Reading a nanobody interface one mutant at a time

A glutamate on a strand of a DUF3805 domain-containing protein from Gammaproteobacteria accepts hydrogen bonds from three consecutive residues of a designed nanobody. Around it, this target offers aromatic rings, leucines and many more acidic groups. Every structure and outcome here is a computer prediction, untested by experiment.

Target: MTTANHPLWTAHCPQDWVMETDEDSVLLYDPDNGVGTLEISCFCKEDGSTTAEELLDLAADTIASGARRMDVNLGGMDGLLFFYTEEGMAWKEWYLAAGSCIFFITYDCPEELEGAEDDELVEIIGSLKIK

Starting nanobody: QVQLQESGGGLVQAGESLRLSCAASGGRESRFVFGWFRQAPGKEREFVASIFSLFGTTYAMDFVKGRFTISRDNSKNTLYLQMNSLKPEDTAVYYCAALRHYSNYDTAEAYDYWGQGTQVTVSS

This is the structural model for those sequences.
Amino acid sequence: MTTANHPLWTAHCPQDWVMETDEDSVLLYDPDNGVGTLEISCFCKEDGSTTAEELLDLAADTIASGARRMDVNLGGMDGLLFFYTEEGMAWKEWYLAAGSCIFFITYDCPEELEGAEDDELVEIIGSLKIK
Amino acid sequence: QVQLQESGGGLVQAGESLRLSCAASGGRESRFVFGWFRQAPGKEREFVASIFSLFGTTYAMDFVKGRFTISRDNSKNTLYLQMNSLKPEDTAVYYCAALRHYSNYDTAEAYDYWGQGTQVTVSS
């Protein structure tokens, strides 16, 4: 495991995974043996904790589309996980409350390979820490 | 699948303003990055501005900073480009586009869905 590092947060990721950083997001994927792409974005407000209602508001379009949903706790963060298939790709979306911050996380892979990286995804997301 | 339709193009004089609209439909629109690109005759598509719909963060190229403003009305699923102080070199077909990932928001090849474009012509 190595450390994925962003100005607002850190995570542990598998050693063979690469990290591509943009201003608001980080892409994580295994270029040699991987099947999908994980994207982690984090948004923080100045004060006040993120509420479950705020997560539901942010996810409103995905809820309206009928995506399968689960309540989750990952790395001590309560949130929502959605699953859907679109144009041959399997998608997962996480909306996680982290104090005054929200993690918005997506993962996509070819539909026929869904689940292949689930253990890695749980480990990476469960290691997220706000700085 | 997102569907995009631009409107609001036309002929204007240098120094004037114009507002472009892009109606989006197809579901989950708020999770996308939306962008405006433009293509002048004989040139490649050029990134103008983008908005990260979920949190409202915007990015714009330096050559339009202060003149063009991107915005989105989530309740109407409509993307806008307000273009002020227009110059003849702003003459182009303007395209709206949608991107499923937040990375590579300034790269046309990364965008998954495109509108058909609207012509903006700025005469001196």

Numbering runs sequentially along each chain, with no antibody scheme. Changes are always in the nanobody, whose binding loops are CDR1, CDR2 and CDR3. Each mutant is built on and compared with the template, the best design so far.

What do R28H, F55I and Y105L do together? In CDR1, R28 lies against target T62, S65 and Y84, hydrogen-bonding to S65 and pairing with E86. F55 in CDR2 touches target F43, L58 and F104, and Y105 in CDR3 hydrogen-bonds to target E23.

Result: The modelled interface deteriorates sharply, leaving no reliable binding arrangement. Three sets of contacts are disturbed at once, so no single change can be blamed.

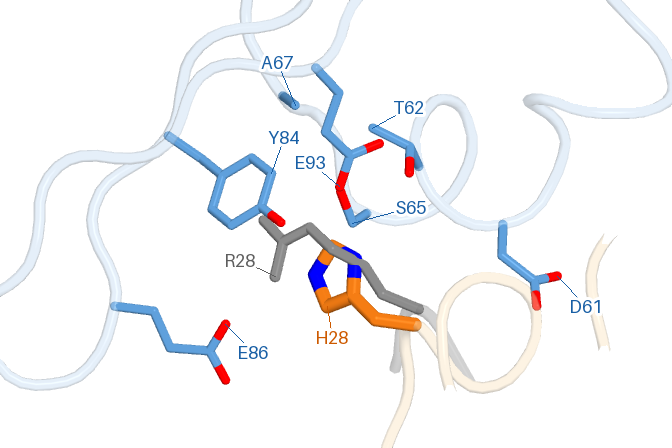
R28H near target S65, Y84 and E86, with the old side chain gray, the new one orange and target residues blue. Dashes in these pictures mark polar contacts in a single prediction; the text counts only contacts that most of the models share.

How do R100K and H101N fare in CDR3? Both original residues rest on target W91, and H101 also hydrogen-bonds to target E39.

Result: The mutant comes out behind in the prediction. Both replacements still touch W91, and K100 pairs with target E87, but the bond to E39 disappears. That loss may outweigh the new salt bridge.

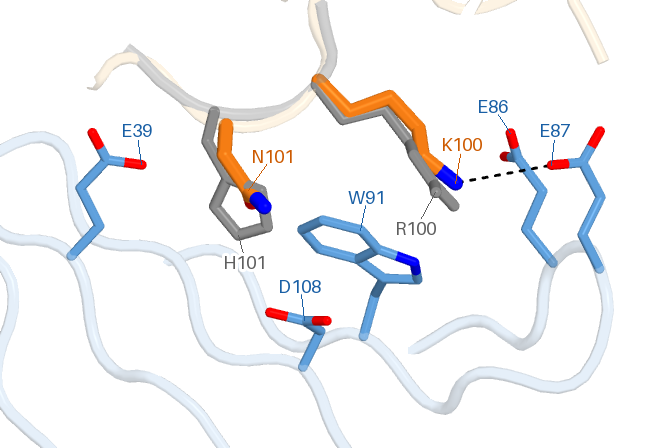
R100K and H101N with target E39, E87 and W91.

What follows from R28K, E29K and R31Y in CDR1? R28 and R31 form salt bridges with target E86 and E93 respectively, while E29 sits near the like-charged target D61.

Result: The set is predicted to be strongly deleterious, with no dependable pose. Removing both arginines plausibly costs more than relieving the repulsion gains.

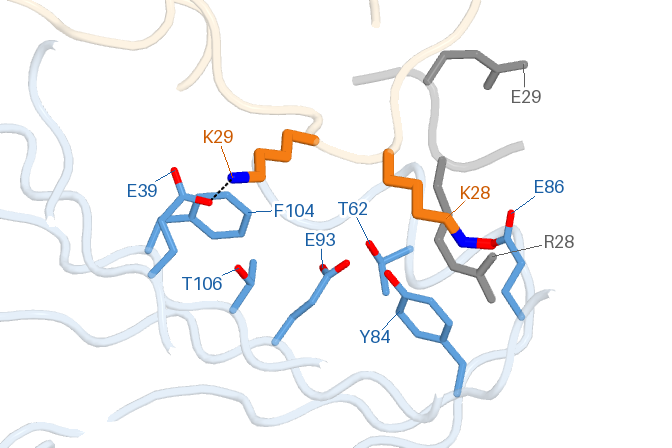
R28K and E29K with target Y84, E86 and E93.

What about R28I alone, replacing the arginine that reaches target T62, S65, Y84 and E86?

Result: This is predicted to destabilize the complex severely, and the model cannot place the nanobody with confidence. Isoleucine forms neither side-chain hydrogen bonds nor salt bridges, which this template seems to depend on here.

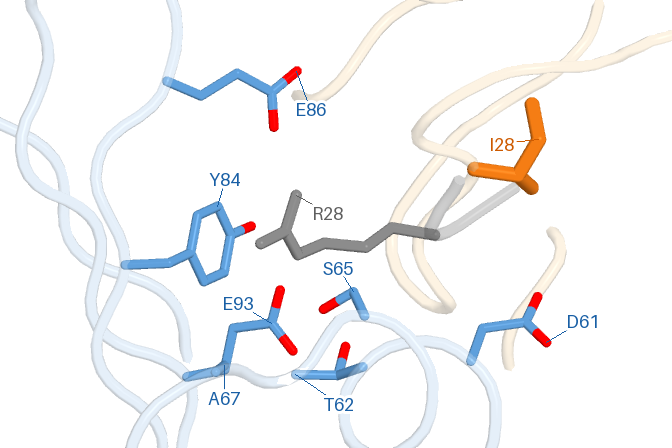
R28I, overlaid on the template's pose, with target S65, Y84 and E86.

Where do R31K and L54V lead? R31 pairs with target E93, and L54 in CDR2 touches target L58 and F104.

Result: The pair is expected to hurt. K31 hydrogen-bonds to target Y95 and touches F104 but loses E93, while V54 keeps only F104. Shorter reach may explain both losses.

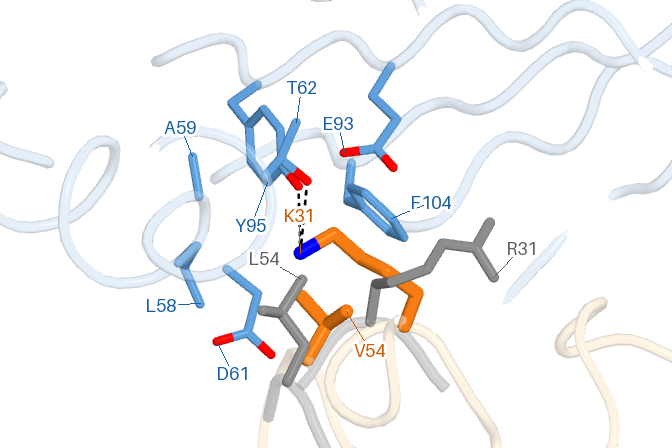
R31K and L54V with target L58, E93, Y95 and F104.

How does the combination R28S, E29Y and Y113W compare? R28 bridges to target E86 beside S65 and Y84, E29 neighbors target D61, and Y113 in CDR3 lies against and hydrogen-bonds to target E87.

Result: The modelled interface deteriorates. S28 hydrogen-bonds to D61, Y29 finds no lasting partner, and W113 only grazes E87. Losing the links to E86 and E87 is a likely cost.

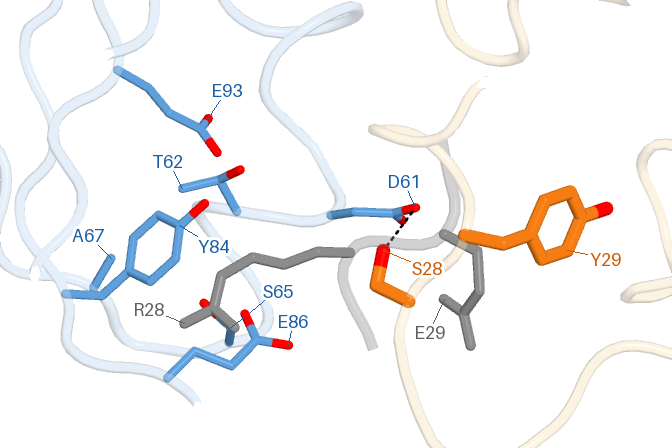
R28S and E29Y with target D61, S65 and E86.

What is the effect of S103V? This CDR3 serine hydrogen-bonds to target D22, S25 and E39 and touches L27.

Result: The change is predicted to be beneficial, and the mutant becomes the template. V103 nestles against target E20, S25, V26 and L27 and keeps the backbone bond to E39. Filling this spot with a branched nonpolar group apparently outweighs the hydroxyl's bonds, which water can also supply to the unbound partners.

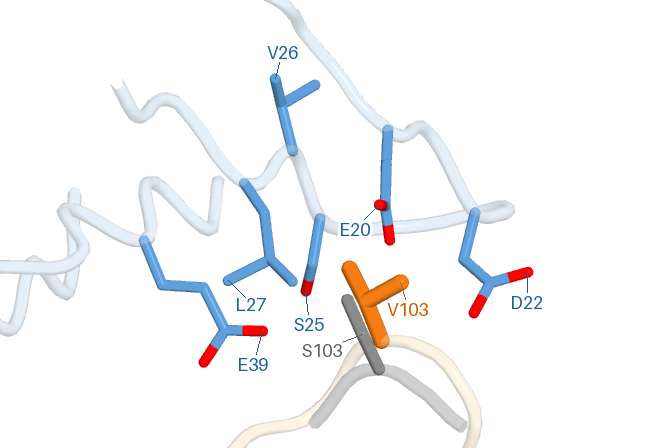
S103V with target E20, S25, V26, L27 and E39.

With V103 in place, what does R28I do? Here R28 contacts target S65, Y84 and E86.

Result: It falls far behind in the prediction, again without a trustworthy pose. V103 evidently does not compensate for the arginine's polar contacts.

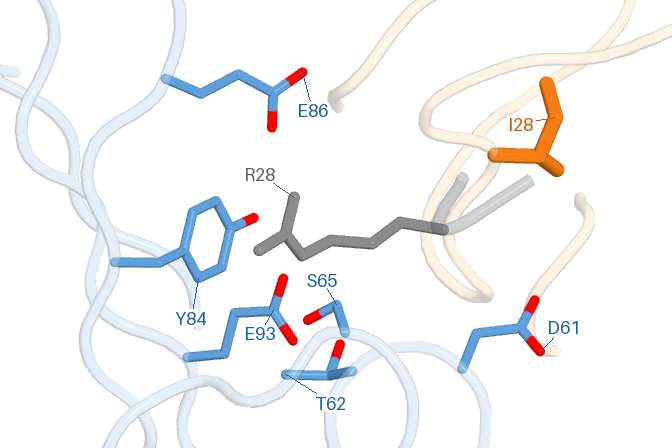
R28I, overlaid on the template's pose, with target S65, Y84 and E86.

What happens with H101G? The histidine now lies against target L27 and E39 and hydrogen-bonds to D108.

Result: The change is expected to hurt badly, and no convincing complex emerges. Glycine removes the side chain behind those contacts and may also loosen CDR3.

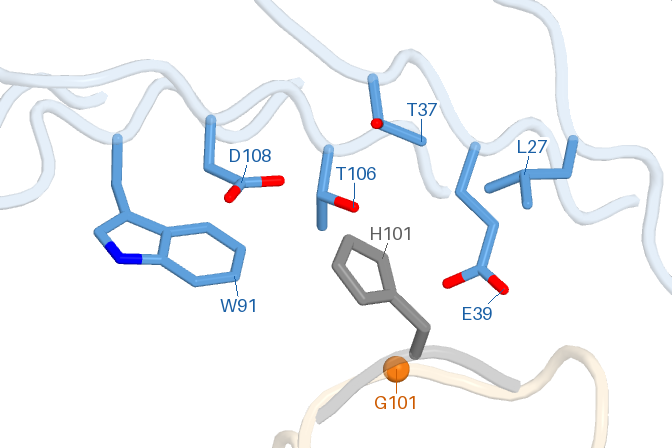
H101G with target L27, E39 and D108.

What if R28I is joined by L99A and Y102R? R28 still contacts target S65, Y84 and E86. In CDR3, L99 has no lasting target contact, while Y102 touches target E39, S41 and F104, with a backbone bond to E39.

Result: The modelled interface improves, and all three changes enter the template. R102 retains the backbone bond and F104 contact, adding a salt bridge with E39 and hydrogen bonds to its backbone, S41 and T106. I28 only brushes the target and A99 makes no steady contact, while nanobody R31 gains target Y84. The new arginine network may offset the loss of R28, though no mutant isolates it.

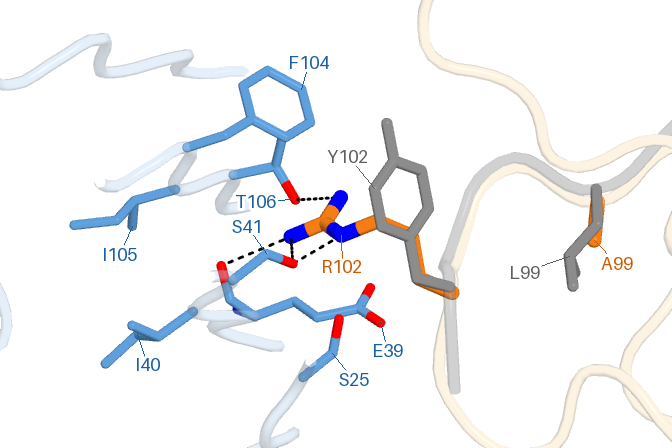
Y102R and L99A with target E39, S41, F104 and T106.

How do R100G and V103A compare with this template? R100 pairs with target E86 and rests on W91, while V103 sits among target E20, S25, V26, L27 and E39.

Result: They are predicted to destabilize the complex greatly, leaving its arrangement uncertain. Both strip side-chain bulk from CDR3, and either could be responsible.

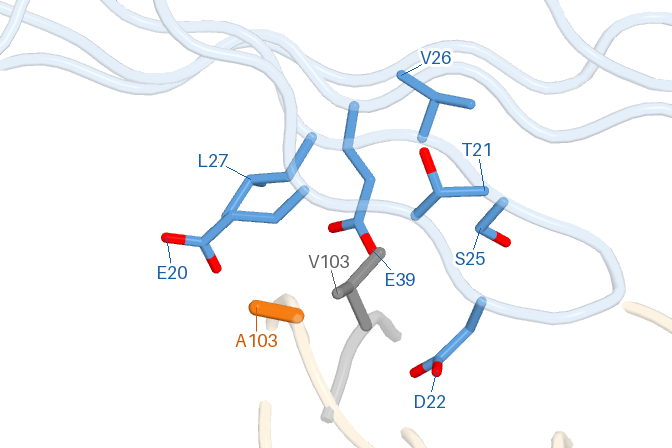
V103A, overlaid on the template's pose, with target S25, V26 and L27.

What comes of G27D, F55Q and T57S? G27 in CDR1 has no regular partner. In CDR2, F55 touches target F43, L58, I102 and F104, and T57 grazes target D24 and F43.

Result: The prediction puts this mutant far behind, with no credible pose. A polar glutamine in a hydrophobic patch is the likeliest cause, although another acid near this acidic target could contribute.

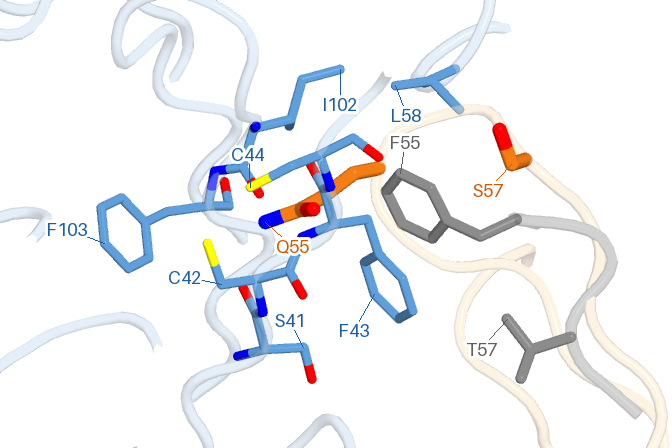
F55Q and T57S, overlaid on the template's pose, with target F43, L58 and I102.

What do R100H, R102Y and V103K bring? R100 engages target E86 and W91, R102 bonds to target E39, S41 and T106, and V103 lies against target V26, L27 and their neighbors.

Result: The trio is predicted to be highly deleterious, and the model settles on no firm placement. Two salt bridges are given up, and a long, charged lysine may fit poorly where valine sat.

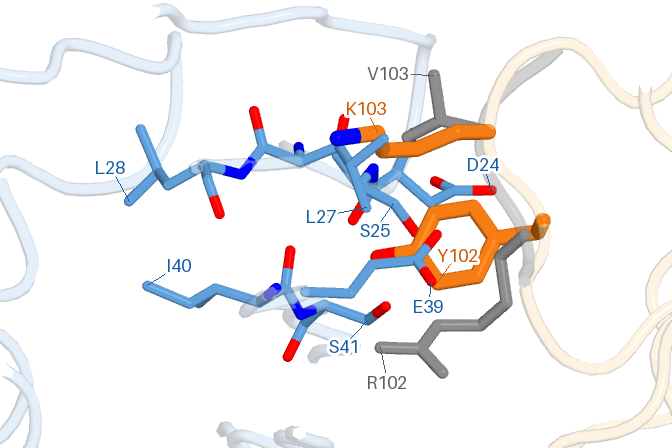
R102Y and V103K, overlaid on the template's pose, with target L27, E39 and S41.

What about E29L in CDR1 with T107E in CDR3? Neither original residue keeps steady contact with the target in this template.

Result: The mutant comes out ahead in the prediction, and both changes are kept. Neither new residue holds a target contact, although nanobody I28 now rests on target D61. The contacts do little to explain the gain.

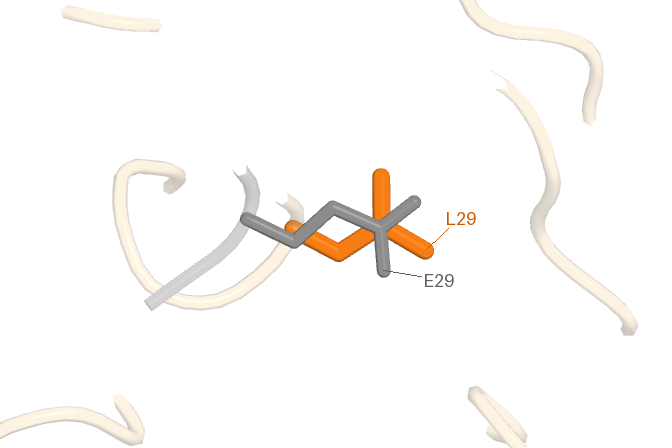
E29L, with no target residue close enough to be drawn.

What is the outcome of R31L, F52L and Y113W? R31 hydrogen-bonds to target T62 and Y84 and pairs with E86 and E93. F52 in CDR2 touches target F43 and F104, and Y113 hydrogen-bonds to target E87.

Result: The modelled interface deteriorates drastically, with no secure pose. Leucine cannot reproduce R31's polar network, a plausible cause, but the other changes may share the blame.

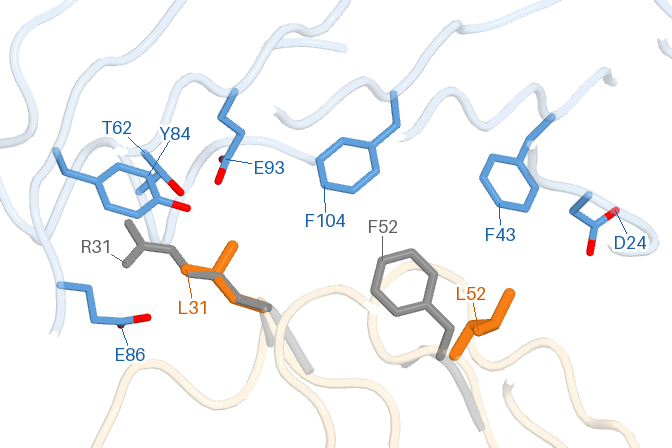
R31L and F52L, overlaid on the template's pose, with target F43, E86, E93 and F104.

The best design overall carries R28I, E29L, L99A, Y102R, S103V and T107E. It comes out far ahead of the start in the prediction, with a confidently modelled interface.

Final nanobody: QVQLQESGGGLVQAGESLRLSCAASGGILSRFVFGWFRQAPGKEREFVASIFSLFGTTYAMDFVKGRFTISRDNSKNTLYLQMNSLKPEDTAVYYCAAARHRVNYDEAEAYDYWGQGTQVTVSS

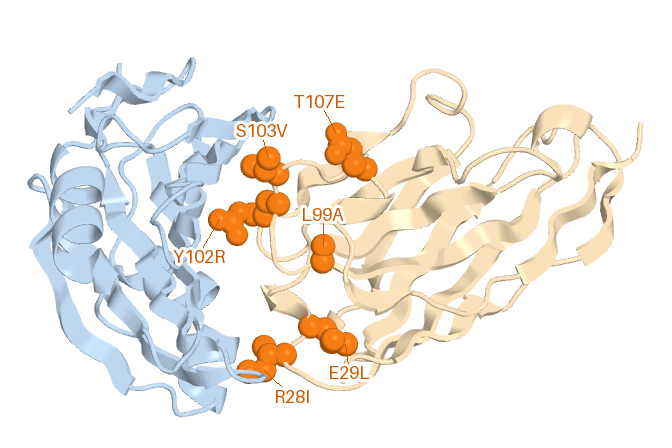
The whole final complex, with the target pale blue, the nanobody pale orange and side chains that differ from the start as orange spheres.

For this target, the predictions favor a CDR3 anchored on target E39 through backbone bonds from nanobody positions 102 and 103. They favor valine at 103 against target V26 and L27, and histidine at 101 between target L27 and D108. Arginines at 31, 100 and 102 suit the target's E93, E86 and E39, while nonpolar F52, L54 and F55 cover the patch formed by target F43, L58 and F104. Tyrosines at 59, 105 and 113 supply hydrogen bonds to target D24, E23 and E87. Apart from positions 101 and 103, these preferences rest on contacts and combined changes.

The predictions discourage glycine at 101 and, less certainly, shrinking 100 or 103, placing a charge at 103, or making the CDR2 patch smaller or more polar. They also warn against removing an arginine without compensation: R28I is strongly disfavored alone, and is carried forward only alongside L99A and Y102R.